# Tuning a nanobody against a PilZ domain-containing protein

The surface this nanobody covers on its target, a PilZ domain-containing protein from Oceanospirillaceae, is a patch of strands bordered by loops. The strands offer leucine, valine and methionine side chains, while the loops add tyrosines, small polar residues and some charge. Nothing here is measured: structures and outcomes alike are computational predictions.

Target sequence: MTVQTSADQRMEPRWVLKSTVSVFQTDTKEYLGLLVNCSTAGLMLSTYQPMEPGVTINIDLVDIPPNIDGRRTGQCTAEVMWSDQLTPSLYGSGCRVIEATDIMRSMMKQYTHT

Starting nanobody: DVQLVESGGGLVQAGGSLRLSCAASGFTLGSAHVYWGRQAPGKGREWVSDITRVGGTKYYASSVKGRFTISRDNAKNTLYLQMNNLKPEDTALYYCVKLDLDFDPRIARVWGQGTQVTVSS

Numbering runs sequentially along each chain and follows no antibody scheme. At the start, the binder's CDR1 places His33 against target Leu34, Ser46, Tyr48 and Leu90. CDR2 reaches target Tyr31 and Tyr48, and CDR3 covers target Val36, Met44 and Leu86. Each round changes the parent sequence, meaning the best binder so far, and only improvements are carried forward.

## Round 1: Ala108Glu

The Ala108Glu variant, set against the parent sequence, is predicted to be an equivalent binder. Neither side chain makes lasting contact with the target from this CDR3 position, which may be why the charge is tolerated, although the binder shifts its placement.

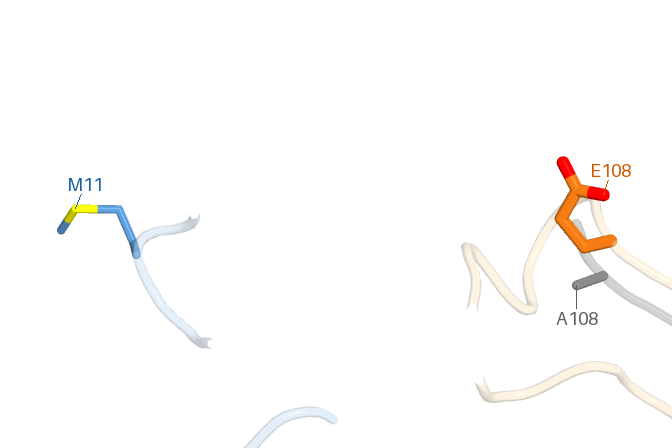
Ala108Glu near target Met11, with the old side chain in gray, the new one in orange and the target in blue. Here and below, any dashes link polar atoms that lie close in one sampled model; the text goes by what most predictions agree on, which may be fewer bonds.

## Round 2: Ile51Val

Predicted binding, given Ile51Val, stays about level. Both residues only graze target Tyr48, so removing one carbon from this CDR2 side chain probably costs the interface little.

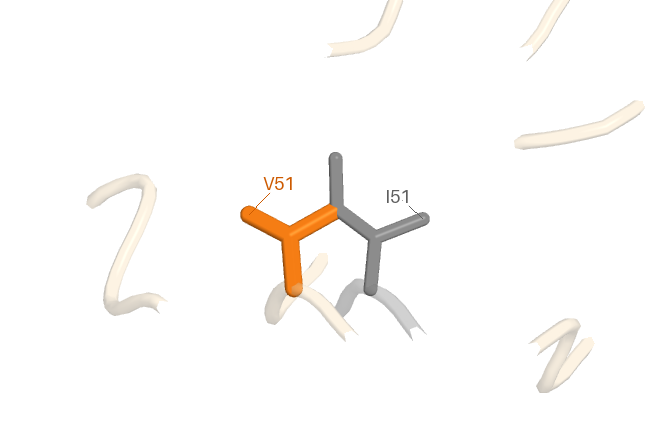
Ile51Val, with no target residue close enough to draw.

## Round 3: Arg106Ser

Following Arg106Ser, modelled binding is reduced. The CDR3 arginine lies against target Trp82, Asp84 and Leu86 and forms a salt bridge with that aspartate. Serine has neither the reach nor the charge to do the same, and the variant cannot be placed reliably.

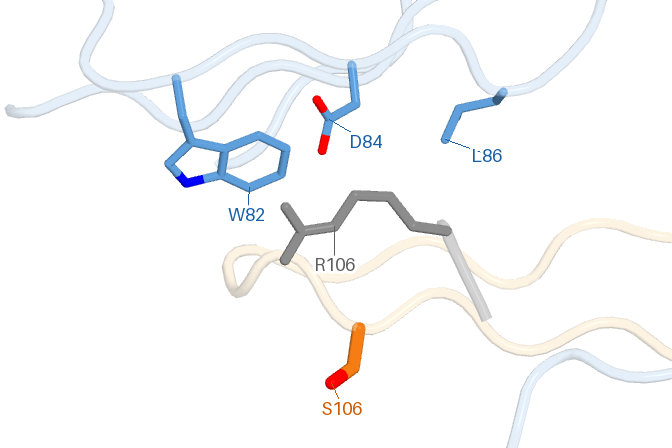
Arg106Ser laid onto the earlier pose, beside target Trp82, Asp84 and Leu86.

## Round 4: Arg106Thr

If the binder takes on Arg106Thr, its engagement is expected to be impaired. Again no dependable binding mode emerges. Threonine's extra methyl group apparently cannot make a short, neutral residue stand in for arginine.

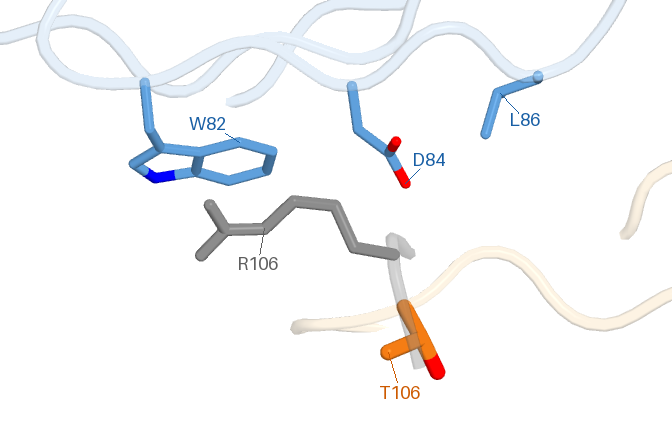
Arg106Thr beside target Trp82, Asp84 and Leu86.

## Round 5: Arg53Leu/Val54Ile/Ala108Glu

When you put Arg53Leu/Val54Ile/Ala108Glu into the binder, predicted affinity rises, and this becomes the parent sequence. In CDR2, Leu53 keeps arginine's contact with target Leu34 but gives up target Thr20 and a hydrogen bond to target Ser22. Ile54 rests on target Tyr31, as valine does, and Glu108 has no stable partner. The binder repositions, and its Asp50 gains a hydrogen bond to target Thr87.

More hydrocarbon plausibly suits a leucine and tyrosine patch. Since Ala108Glu alone is neutral, the CDR2 pair is the likelier cause, though its members cannot be separated.

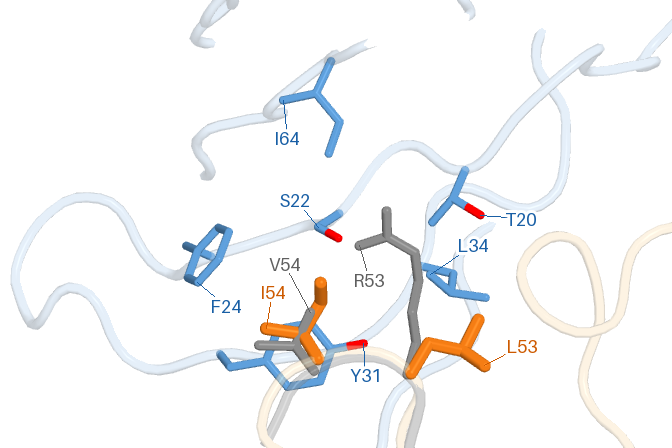
Arg53Leu/Val54Ile among target Thr20, Ser22, Tyr31 and Leu34.

## Round 6: Leu53Arg/Leu99Val/Leu101Ile

The Leu53Arg/Leu99Val/Leu101Ile variant is predicted to be a much weaker binder than the parent sequence. The three leucines contact target Leu34, Leu86 and Val36 respectively, while the variant has no trustworthy placement. Branching near the backbone may fit poorly in CDR3, but the restored arginine could also contribute.

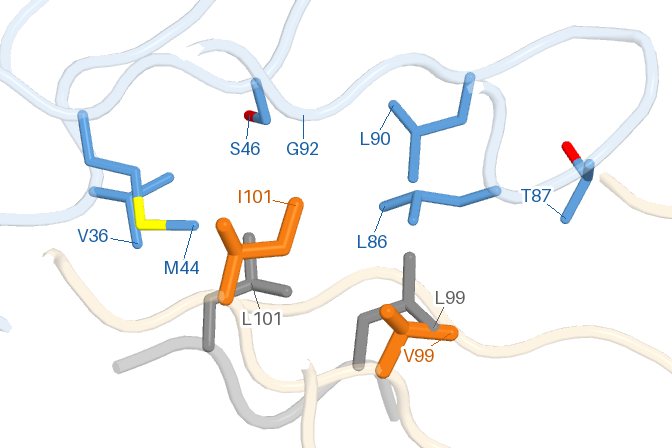
Leu99Val/Leu101Ile near target Val36, Met44 and Leu86.

## Round 7: Pro105Gly/Ile107Val

Computed binding, given Pro105Gly/Ile107Val, rises, and both changes are kept. Proline's packing against target Met44 fades to a light touch with glycine, while Val107 reaches target Leu86, which isoleucine does not. Binder Phe103 also picks up target Asn37.

Glycine may let CDR3 settle differently, though neither change is tested alone. The gain comes even as binder Arg106 loses its salt bridge and binder Asp50 loses its bond to target Thr87.

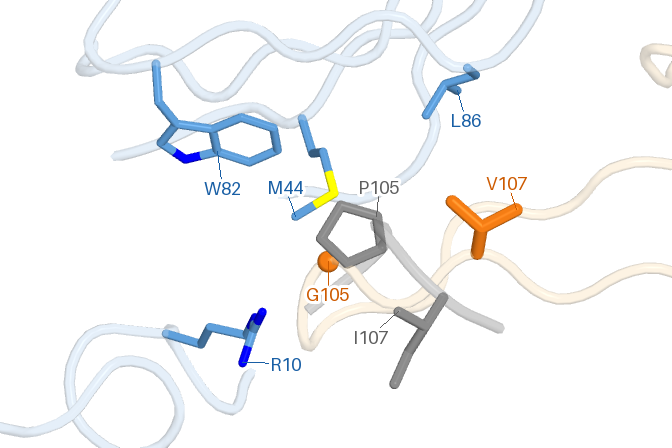
Pro105Gly/Ile107Val near target Met44, Trp82 and Leu86.

## Round 8: Thr52Asn/Asp104Asn

Following Thr52Asn/Asp104Asn, predicted binding is reduced. Residue 52 in CDR2 lies against target Tyr31 and Tyr48 either way, and residue 104 has no persistent contact. Binder Asp50 even regains its bond to target Thr87, so the contacts don't explain the loss. Possibly a polar amide suits the rings less well than threonine.

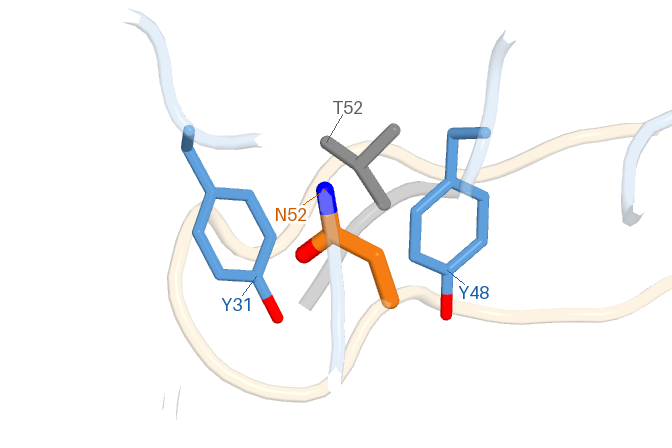
Thr52Asn beside target Tyr31 and Tyr48.

## Round 9: Thr52Phe/Phe103Trp

If the binder takes on Thr52Phe/Phe103Trp, its engagement is expected to be severely impaired. Phe52 retains both target tyrosines, while Trp103 trades target Asn37 for target Arg10 and Arg14. Hydrogen bonds appear from binder Asp50 to target Thr87 and from the binder's Leu53 backbone to target Tyr48. Those gains leave the drop unexplained, although either enlarged side chain may be awkward to accommodate.

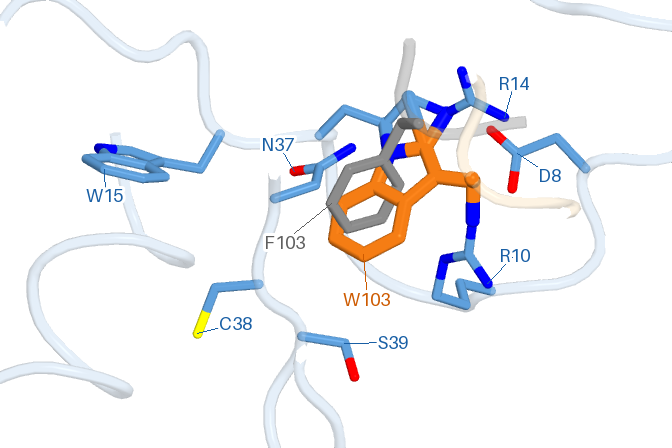
Phe103Trp among target Arg10, Arg14 and Asn37.

## Round 10: Ile54Leu

When you put Ile54Leu into the binder, predicted affinity falls sharply. In the parent sequence, Ile54 nestles against target Phe24 and Tyr31, whereas the leucine variant finds no convincing position. The residues are isomers, so shape probably matters here as well as hydrophobicity.

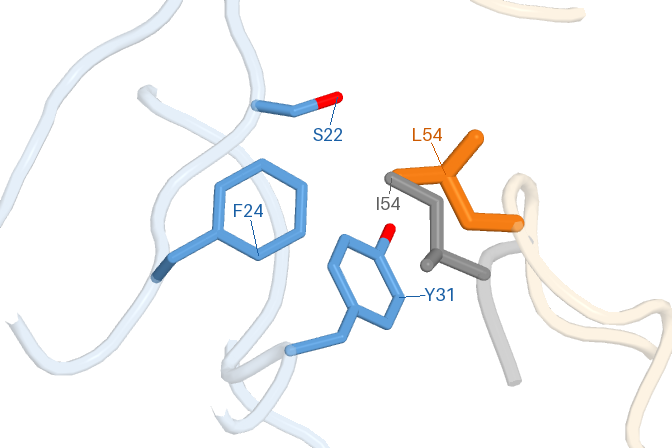
Ile54Leu near target Ser22, Phe24 and Tyr31.

## Round 11: Ile54Trp/Asp102Ser

The Ile54Trp/Asp102Ser variant, set against the parent sequence, is modelled as a weaker binder. Trp54 still meets target Phe24 and Tyr31. Residue 102 stays peripheral, brushing target Val36 and Met44 instead of Asn37 and Met44. With contacts so similar, the cause is unclear: it could be the lost isoleucine shape or the lost charge.

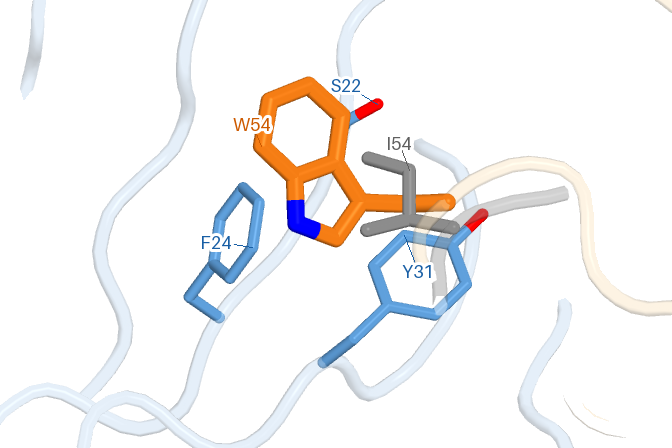
Ile54Trp near target Ser22, Phe24 and Tyr31.

## Round 12: Thr52Met

Predicted binding, given Thr52Met, rises, and the change joins the parent sequence. Methionine contacts the same target residues, Tyr31 and Tyr48, and the binder's Leu53 backbone gains a hydrogen bond to the latter.

A flexible, sulfur-containing chain may mold to aromatic rings better than threonine, polar asparagine or rigid phenylalanine, although those last two come with other changes. The backbone bond also appears in round 9, so it is no guarantee of improvement.

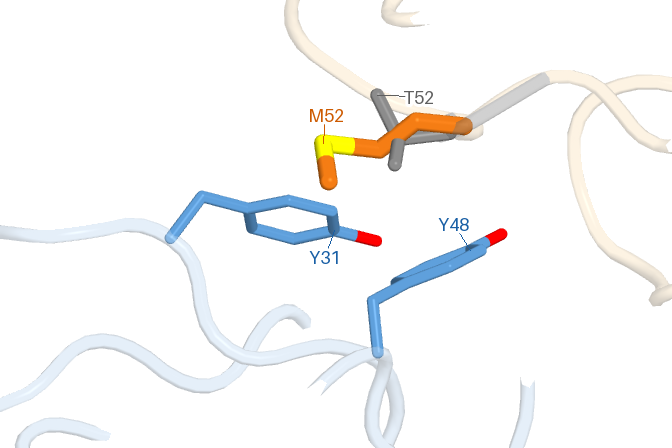
Thr52Met beside target Tyr31 and Tyr48.

## Round 13: Tyr59Phe

Following Tyr59Phe, computed binding is enhanced, and the change is carried forward. Both rings sit against target Tyr48 and Ser89 from this CDR2 position, so the contacts show no clear reason. Perhaps the hydroxyl sheds water on binding without earning a hydrogen bond in return.

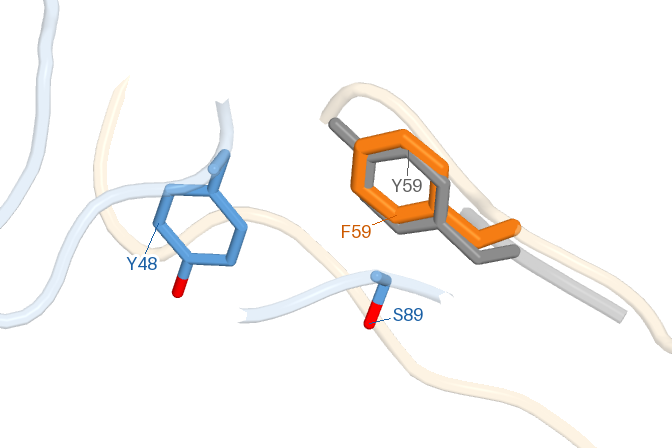
Tyr59Phe beside target Tyr48 and Ser89.

## Round 14: Leu101Gly

If the binder takes on Leu101Gly, its engagement is predicted to suffer badly. Leu101 spans target Val36, Met44 and Leu86, whereas glycine offers only a backbone hydrogen bond to target Asn37. The binder moves, and its Leu53 leaves target Tyr31. Binder Phe103 finds target Gly42 and Cys95, plus a backbone bond to target Trp82, but these apparently cannot repay the lost hydrophobic packing.

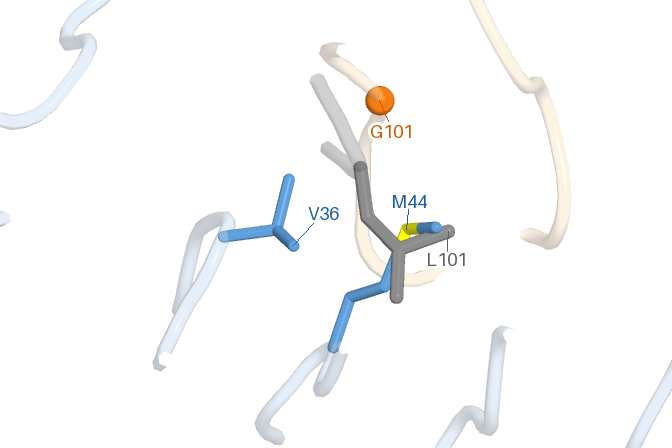
Leu101Gly near target Val36 and Met44, with the old binder laid onto the new pose.

## Round 15: Leu53Tyr/Leu101Ile/Phe103Leu

When you put Leu53Tyr/Leu101Ile/Phe103Leu into the binder, modelled affinity falls steeply. Tyr53 contacts target Thr20 instead of Tyr31 and Leu34, and the backbone bond to target Tyr48 disappears. Ile101 keeps leucine's partners, adding target Trp82 and a backbone bond to target Asn37. Leu103 holds target Asn37 but swaps target Arg14 for Cys38. The losses at 53 and 103 are plausible causes, but no change is isolated.

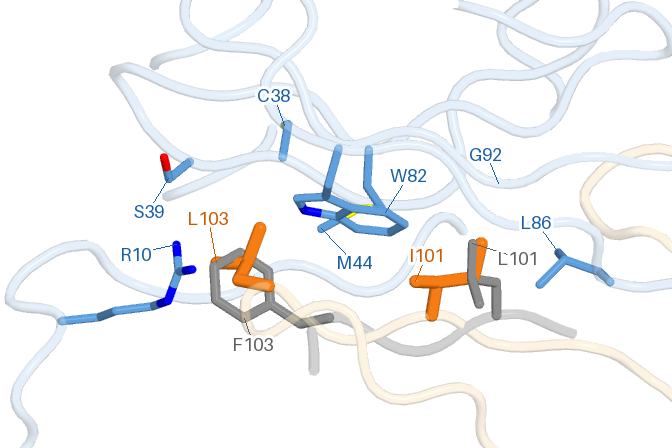
Leu101Ile/Phe103Leu near target Cys38, Met44, Trp82 and Leu86.

## Round 16: Ile54Pro/Phe59Glu/Phe103Leu

The Ile54Pro/Phe59Glu/Phe103Leu variant is predicted to be a far weaker binder than the parent sequence. Its placement is too uncertain to read contacts from. Proline may distort CDR2 beside target Tyr31, glutamate puts charge where a ring meets target Tyr48, and leucine removes an aromatic face from target Arg14. Any of these could hurt.

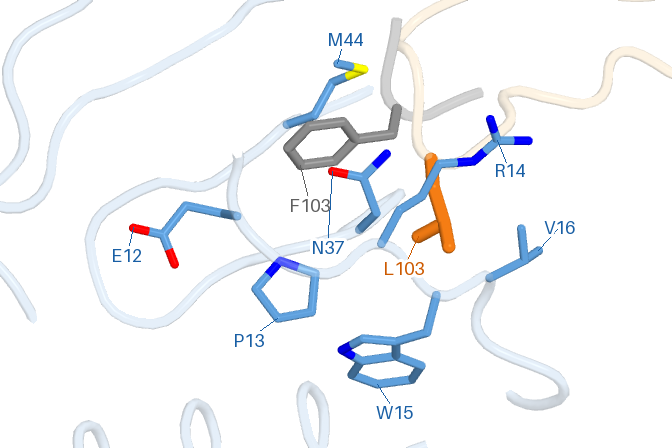
Phe103Leu laid onto the earlier pose, near target Arg14, Asn37 and Met44.

## Round 17: Asp102Tyr

Predicted binding, given Asp102Tyr, drops. Aspartate only skims target Arg14, Asn37 and Met44, and tyrosine skims just the arginine and methionine. The ring earns no firm packing, and removing a negative charge near arginine may be the cost.

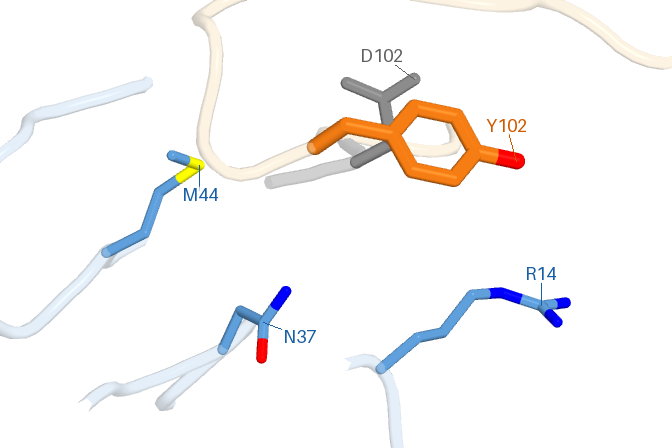
Asp102Tyr near target Arg14, Asn37 and Met44.

## The resulting design and what the target wants

The best design is the round 13 sequence, carrying Thr52Met/Arg53Leu/Val54Ile/Tyr59Phe/Pro105Gly/Ile107Val/Ala108Glu. It is predicted to bind far better than the start, with a confidently modelled interface.

Final nanobody: DVQLVESGGGLVQAGGSLRLSCAASGFTLGSAHVYWGRQAPGKGREWVSDIMLIGGTKFYASSVKGRFTISRDNAKNTLYLQMNNLKPEDTALYYCVKLDLDFDGRVERVWGQGTQVTVSS

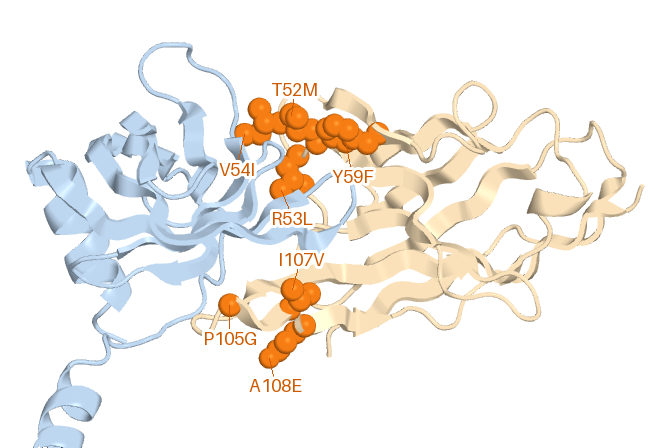
The final complex, with the target pale blue, the binder pale orange and side chains that differ from the start as orange spheres.

The predictions favor a hydrophobic CDR2 around target Tyr31, Leu34 and Tyr48: flexible methionine at binder position 52, leucine at 53, beta-branched isoleucine at 54 and phenylalanine at 59. In CDR3 they favor Leu99 and Leu101 over the patch formed by target Val36, Met44 and Leu86, with binder Asp102 and Phe103 near target Arg14, though Phe103 is never changed alone.

Other contacts persist without being tested. Binder His33 hydrogen-bonds to target Ser46 and Tyr48, binder Asp50 to target Ser89, and binder Arg109 to the backbone of target Leu86, while binder Tyr35 and Trp47 cover target Thr87.

The predictions argue most directly against leucine at binder position 54, glycine at 101 and tyrosine at 102. Small polar residues at 106 also fare poorly in the starting design, although the arginine's salt bridge is later dispensable. Overall, they favor well-fitted nonpolar side chains over added bulk or extra hydrogen bonds alone.